Substitutions in a nanobody directed at ribosomal protein bS6

Target, bacterial small ribosomal subunit protein bS6: MRRYETIFILRPNAGEEEINRVIESTSKIILDEKGTIIELAKWGMKKLAYLIKKESLGYYVYCDYAGTPAAVSEIERKFRIDDLVLKYLTIKTANSITEEGIEEAMAAIAAKATALQESEETDDGESDDVENNDDEDAE

Starting nanobody: EVQLVESGGGLVQPGGSLTLSCAASGFTIIFTPMAWYRQAPGKKRELVAYIVTDRNTLYMKSVKGRFTISRDNAKNSVYLQMNSLRAEDTAVYYCAADPDGDNRWYWGQGTLVTVSS

The predicted pose of the binder on its target:
Amino acid sequence: MRRYETIFILRPNAGEEEINRVIESTSKIILDEKGTIIELAKWGMKKLAYLIKKESLGYYVYCDYAGTPAAVSEIERKFRIDDLVLKYLTIKTANSITEEGIEEAMAAIAAKATALQESEETDDGESDDVENNDDEDAE
Amino acid sequence: EVQLVESGGGLVQPGGSLTLSCAASGFTIIFTPMAWYRQAPGKKRELVAYIVTDRNTLYMKSVKGRFTISRDNAKNSVYLQMNSLRAEDTAVYYCAADPDGDNRWYWGQGTLVTVSS
């Protein structure tokens, strides 16, 4: 398995069902090739730096995944023929990744949810003492 | 407005089972990163399970094989099925989501699970 990042940009008039069908198709190709999605992010509607197919806005989707070169080729083939897809880009970020490396990468994404909260708790030392008073009435 | 509401916590005997629910509103859970966390007294909050798709999940090692994360798109809800519960599973369980993909996670209020004889 290799590690890739793919960004694809969809037409601004694409409905939620259409967006989800493109994402599902992409996800299915990865998973059917025994790959794993490490992070999937709907970045949403953004202004384009220049017009693409006469559009000034696009719906951005980001995918970080472990996959095969064959999966990438099929994903991009489907993007090329899909009128909803304005633009796409795939970058290989590692030549190989192990199952342990995939699990670590997925855990690191999930860990971001607590990293900011841990920082805030540390910065608010007195709030930690007050907010985390465990002798409140657990009995 | 983004909201997550956990339910299903309670007191259960060791070896027992519980199902936690997380009802989401203000966003669709479809292809949104979602997770369950827990915080035991005096400990840091830790990841329990993570879901991107029904076929794309991650579990912490101590719960793998005992816990299952799942979702119901029609109810816009995420579940944690907890089997073979142990005393060390006692914690407040939190549902979390990153609906905008910007690593600004939203959290529920938590639901308490107590595993005791």

The site combines a stretch of target strand, Thr36 to Trp43, with helical surfaces spanning Glu16 to Leu31 and Ile102 to Glu121. At the start, the binder's CDR1 loop meets the first helix and the strand, CDR2 reaches all three regions, and CDR3 and the framework lie against the later helix. Numbering is sequential along each chain and follows no antibody scheme. All structures and binding changes here come from computation, not experiment. Each mutant is built on the incumbent, the best design so far, and compared with it.

Mutant 1. What does p.Phe31Tyr do in CDR1?

Result: Predicted binding is reduced. Binder Phe31 rests against target Ile23, Glu24 and Leu40, a partly hydrophobic, partly charged patch. Tyrosine adds only a hydroxyl, but the mutant cannot be placed reliably on the target, so its contacts are unknown.

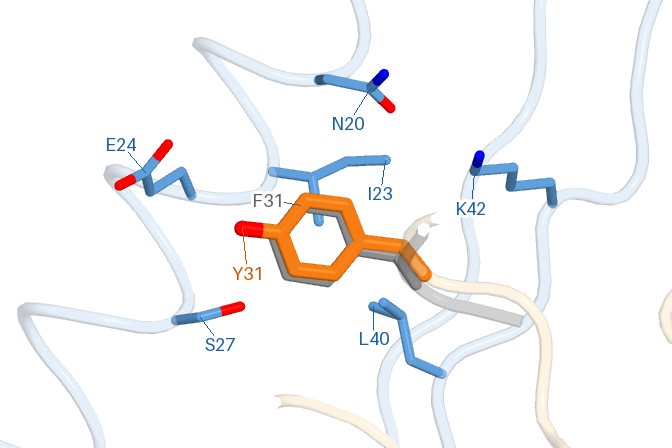
The p.Phe31Tyr substitution, with the old side chain gray, the new one orange, and target residues including Ile23, Glu24 and Leu40 blue. In every panel, a dashed line is a polar contact in that particular model; a bond that most other predictions lack is treated as absent in the text.

Mutant 2. How does p.Phe31Gly fare at the same position?

Result: The calculation disfavors it and finds no dependable binding arrangement. Glycine removes the ring that met target Ile23 and Leu40 and offers nothing in exchange, which may explain the loss.

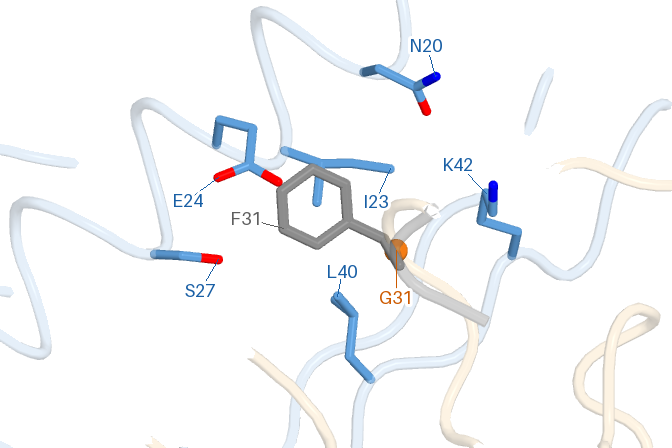
The p.Phe31Gly substitution beside target Ile23, Glu24 and Leu40.

Mutant 3. What follows from p.Trp105Met in CDR3?

Result: Predicted binding is greatly reduced. Binder Trp105 covers target Ala113, whereas the methionine mutant has no trustworthy placement. A broad, rigid ring may suit the shallow surface around an alanine better than a flexible chain does.

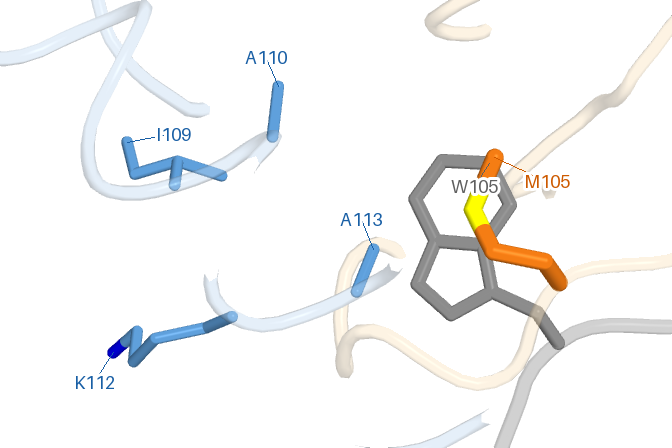
The p.Trp105Met substitution near target Lys112 and Ala113.

Mutant 4. What is the effect of p.Asn56Gln in CDR2?

Result: It is strongly disfavored by the calculation. Binder Asn56 touches target Leu31 and Ile37 and hydrogen-bonds to the Ile37 backbone. Glutamine carries the same amide one carbon farther out, perhaps too far for that bond, although the modelled complex is too uncertain to show this.

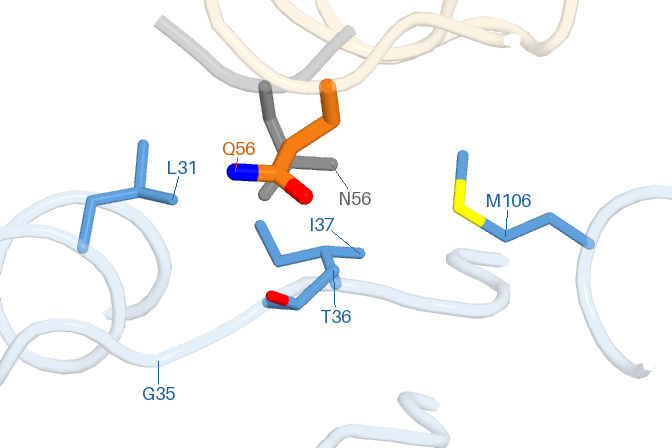
The p.Asn56Gln substitution with target Leu31, Thr36 and Ile37.

Mutant 5. How does p.Asn56Phe + p.Asn103Arg, spanning CDR2 and CDR3, compare?

Result: Predicted binding is sharply reduced, and no reliable complex emerges. Phenylalanine cannot supply the side-chain hydrogen bond to target Ile37. Binder Asn103 lies against target Lys112, where arginine could bring like charges together. Either substitution, or both, could be responsible.

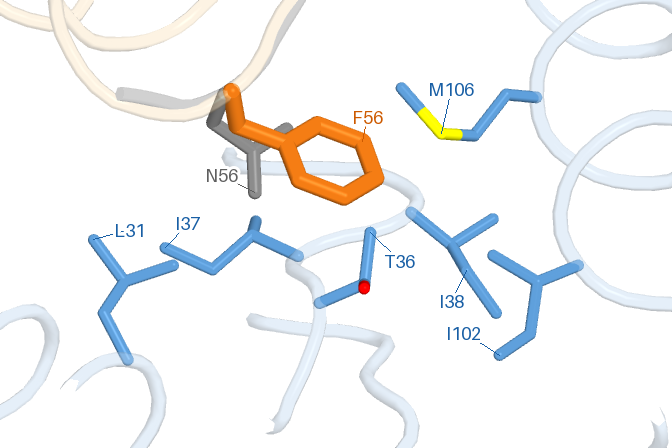
The p.Asn56Phe substitution, overlaid on the earlier design's pose, near target Leu31 and Ile37.

Mutant 6. What happens with p.Gly101Ser in CDR3?

Result: The calculation strongly disfavors it. Binder Gly101 only grazes target Ala41, Lys42 and Trp43, and the mutant's position is uncertain, so contacts do not explain the loss. The loop may need a backbone shape that glycine adopts most easily.

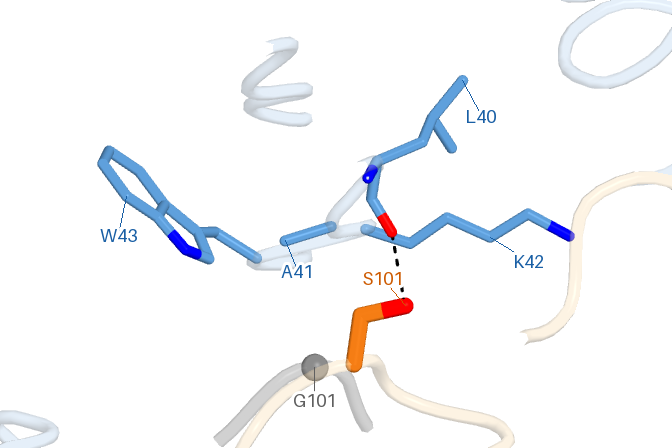
The p.Gly101Ser substitution beside target Ala41, Lys42 and Trp43.

Mutant 7. What does p.Phe31Asn do in CDR1?

Result: Predicted binding is improved, and this mutant becomes the incumbent. Binder Asn31 gives up the ring's contacts with target Glu24 and Leu40, stays against Ile23 and hydrogen-bonds to Asn20. Binder Ile30 also gains contact with target Asn20. A compact amide seems to suit this partly polar patch, offering a bond that glycine cannot make and that tyrosine's distant hydroxyl may be poorly placed for.

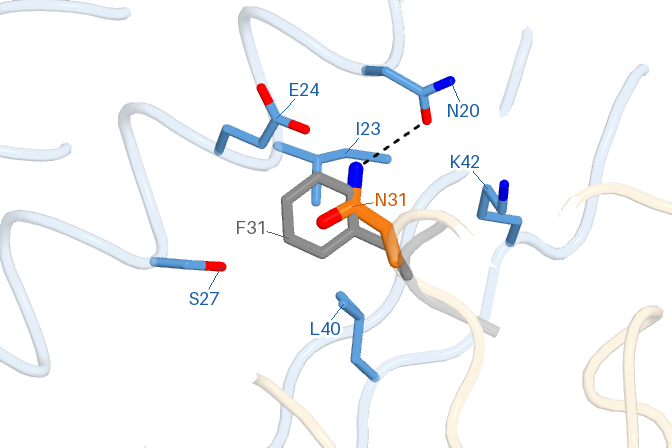
The p.Phe31Asn substitution with target Asn20, Ile23 and Glu24.

Mutant 8. How does p.Val52Met + p.Trp105His, in CDR2 and CDR3, fare?

Result: Predicted binding is much reduced. In the incumbent, binder Val52 meets target Ile37 and binder Trp105 covers target Ala113, but the mutant yields no credible arrangement. Methionine might crowd the strand and histidine might cover less of the helix; their effects cannot be separated.

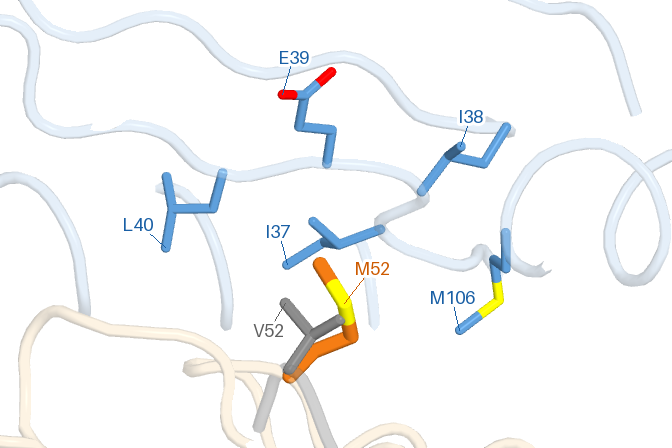
The p.Val52Met substitution, overlaid on the earlier design's pose, near target Ile37 and Leu40.

Mutant 9. What comes of p.Tyr50Phe + p.Leu58Gln in CDR2?

Result: The pair is heavily disfavored by the calculation. Both original residues touch target Met106, and binder Leu58 also reaches target Glu103 and Ala107. Removing the tyrosine hydroxyl or making the leucine position polar could each be costly, but without a dependable structure the cause stays open.

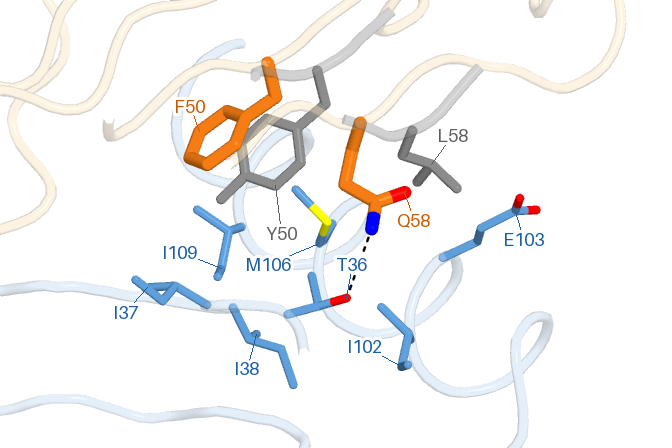
The p.Tyr50Phe + p.Leu58Gln substitutions near target Ile38, Glu103 and Met106.

Mutant 10. What is the effect of p.Pro33Ile + p.Leu58His in CDR1 and CDR2?

Result: Predicted binding is greatly reduced, with the mutant's placement unresolved. Binder Pro33 originally meets target Leu40, while binder Leu58 lies by target Met106. Both pairs that replace Leu58 fare badly, suggesting that its hydrophobic contact matters, though neither isolates it.

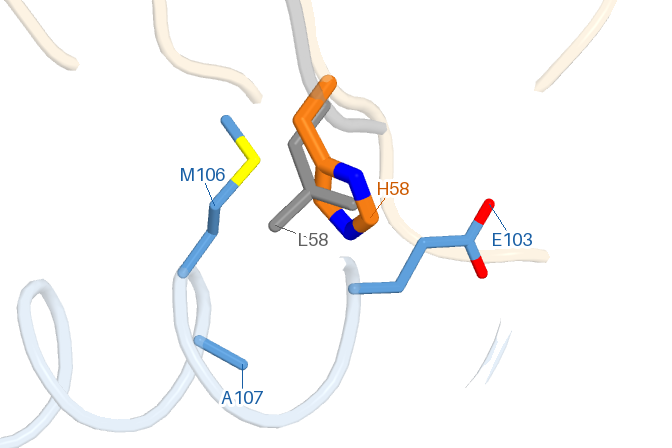
The p.Leu58His substitution, overlaid on the earlier design's pose, beside target Glu103, Met106 and Ala107.

Mutant 11. How does p.Pro99Glu in CDR3 compare?

Result: The calculation disfavors it. Either residue only brushes target Lys42, so glutamate gains no salt bridge. Binder Asn56 picks up target Leu31, but binder Tyr37 loses target Ala113, and binder Asp98 comes close to target Glu39. More negative charge may be unwelcome in a loop already near an acidic residue.

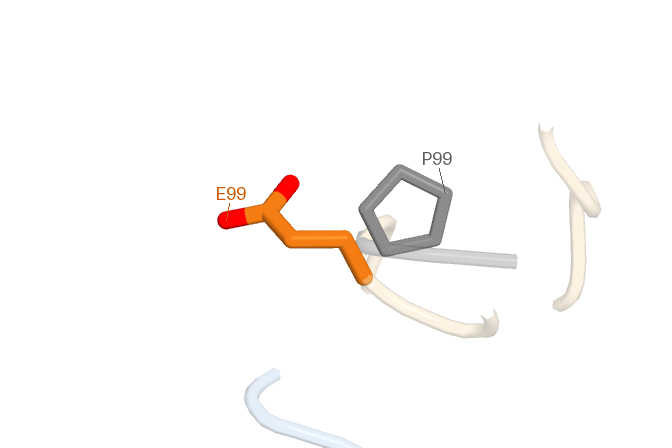
The p.Pro99Glu substitution, with no target residue close enough to be drawn.

Mutant 12. What follows from p.Ile30Arg in CDR1?

Result: It is favored by the calculation and joins p.Phe31Asn in the incumbent. Arginine keeps isoleucine's contact with target Asn20 and its backbone hydrogen bond to target Lys42, while adding salt bridges to target Glu17 and Glu24. A long, positive side chain plausibly complements this acidic helix face. Binder Thr28 and Asn31 also gain hydrogen bonds to target Glu16 and Glu24, respectively, although binder Tyr37 and Trp107 lose contact with target Ala113 and Thr114, respectively.

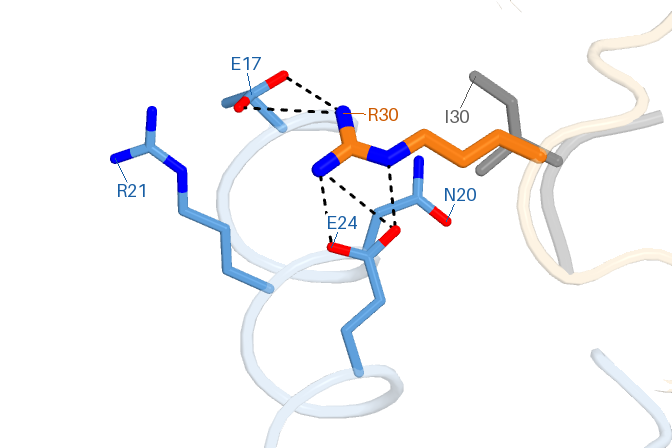
The p.Ile30Arg substitution among target Glu17, Asn20, Arg21 and Glu24.

Mutant 13. What happens with p.Pro33Gln + p.Arg55Tyr in CDR1 and CDR2?

Result: Predicted binding is greatly improved, and both substitutions enter the incumbent. Binder Gln33 retains proline's contact with target Leu40, adds Glu39 and hydrogen-bonds to the Leu40 backbone. Binder Arg55 had no consistent partner in the previous incumbent, and Tyr55 merely skims target Leu31.

The binder also shifts. Its Tyr50 now hydrogen-bonds to the backbone of target Ile38, and its Val52 reaches target Leu40. Binder Tyr37 trades a hydrogen bond to target Ala110 for packing, and binder Leu58 leaves target Glu103 and Ala107. Better bonding along the strand is a plausible explanation, but neither substitution can be credited alone.

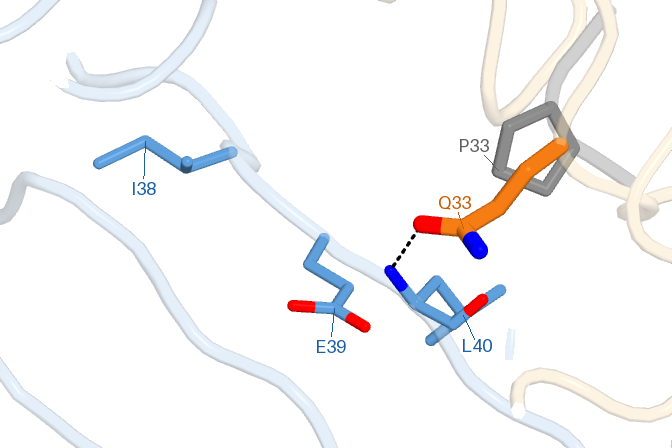
The p.Pro33Gln substitution beside target Ile38, Glu39 and Leu40.

Mutant 14. What does p.Gly101Tyr do in CDR3?

Result: Predicted binding is reduced. Where glycine hardly met target Glu39, Ala41 and Trp43, tyrosine lies against target Leu40, Ala41 and Lys42, with a backbone-to-backbone hydrogen bond to Lys42. The binder moves, gaining contacts with target Ile109 and Ser27, but its Thr28 loses target Glu16 and its Arg30 loses target Glu17 and Asn20. Those CDR1 losses may outweigh the gains.

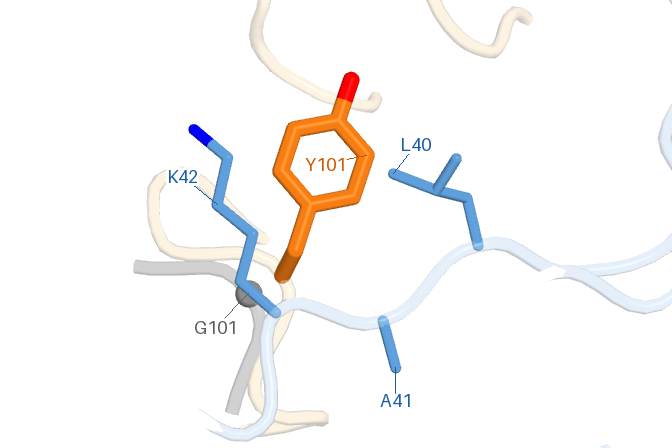
The p.Gly101Tyr substitution, with the old binder overlaid on the new pose, near target Leu40, Ala41 and Lys42.

Mutant 15. How does p.Gly101Pro fare at that position?

Result: The calculation strongly disfavors it. Proline makes firmer contact with target Trp43, while binder Tyr37 and Trp107 both lose target Thr114. Since serine, tyrosine and proline all fall short, glycine's small size or backbone freedom probably matters here.

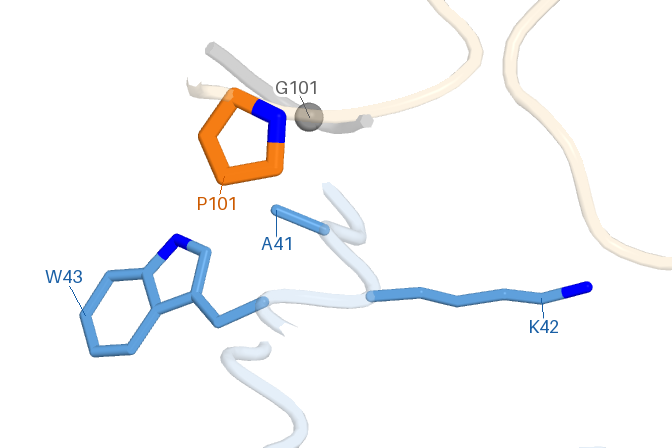
The p.Gly101Pro substitution with target Ala41, Lys42 and Trp43.

Mutant 16. What is the effect of p.Asn31Leu in CDR1?

Result: Predicted binding is sharply reduced. Leucine touches target Asn20, Ile23, Glu24 and Leu40 but cannot make asparagine's hydrogen bonds to Asn20 and Glu24. Binder Tyr55 settles against target Leu31, while binder Thr53 and Asn56 lose their hydrogen bonds to target Ser27 and Thr36. As leucine and asparagine are similar in size, polar bonding appears to count for more here than hydrophobic coverage.

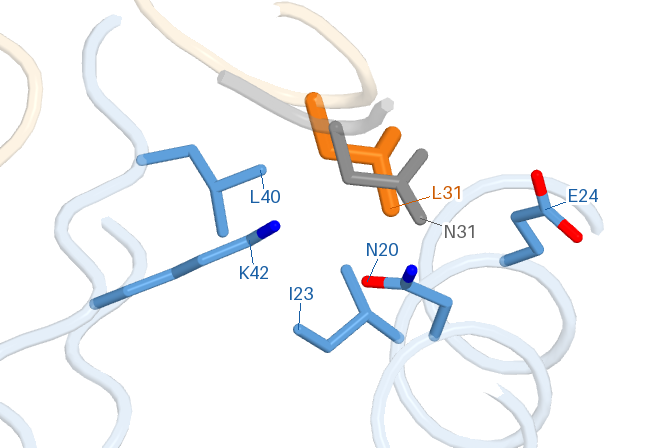
The p.Asn31Leu substitution among target Asn20, Ile23, Glu24 and Leu40.

The best design overall is mutant 13, carrying p.Ile30Arg + p.Phe31Asn + p.Pro33Gln + p.Arg55Tyr. Its predicted binding is greatly improved over the start, and its interface is modelled with confidence.

Final sequence: EVQLVESGGGLVQPGGSLTLSCAASGFTIRNTQMAWYRQAPGKKRELVAYIVTDYNTLYMKSVKGRFTISRDNAKNSVYLQMNSLRAEDTAVYYCAADPDGDNRWYWGQGTLVTVSS

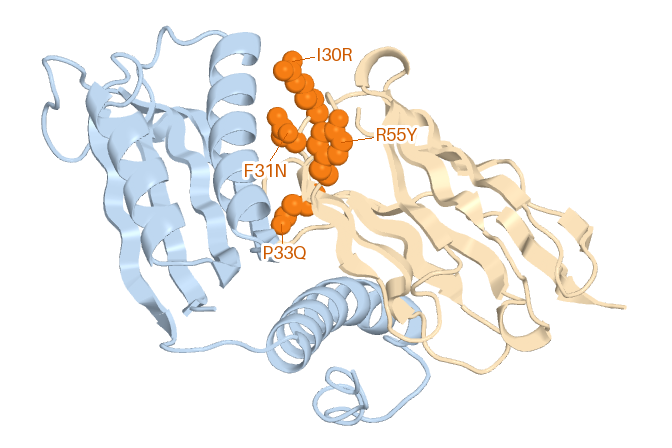
The whole final complex, with the target pale blue, the binder pale orange and the side chains that differ from the start as orange spheres.

Against the target's first helix, the predictions favor a polar CDR1: a long positive side chain at binder position 30 for target Glu17 and Glu24, and a short amide at 31 for target Asn20 and Glu24. Along the strand, they favor side chains that hydrogen-bond to the target backbone, as binder Gln33, Tyr50 and Asn56 do, with compact Val52 alongside. Binder Tyr55 accompanies Gln33, but its own contribution is unknown.

On the later helix, the favored design keeps binder Leu47 and Leu58 against target Met106, and aromatic binder Tyr37, Trp105 and Trp107 over the surface formed by target Ala110, Ala113 and Thr114. Binder Arg45 adds a salt bridge to target Glu121. Within the binder, the predictions argue against replacing Gly101, lengthening Asn56, exchanging Trp105 for methionine, placing glutamate at 99, or giving up the amide at 31 for extra hydrophobic contact.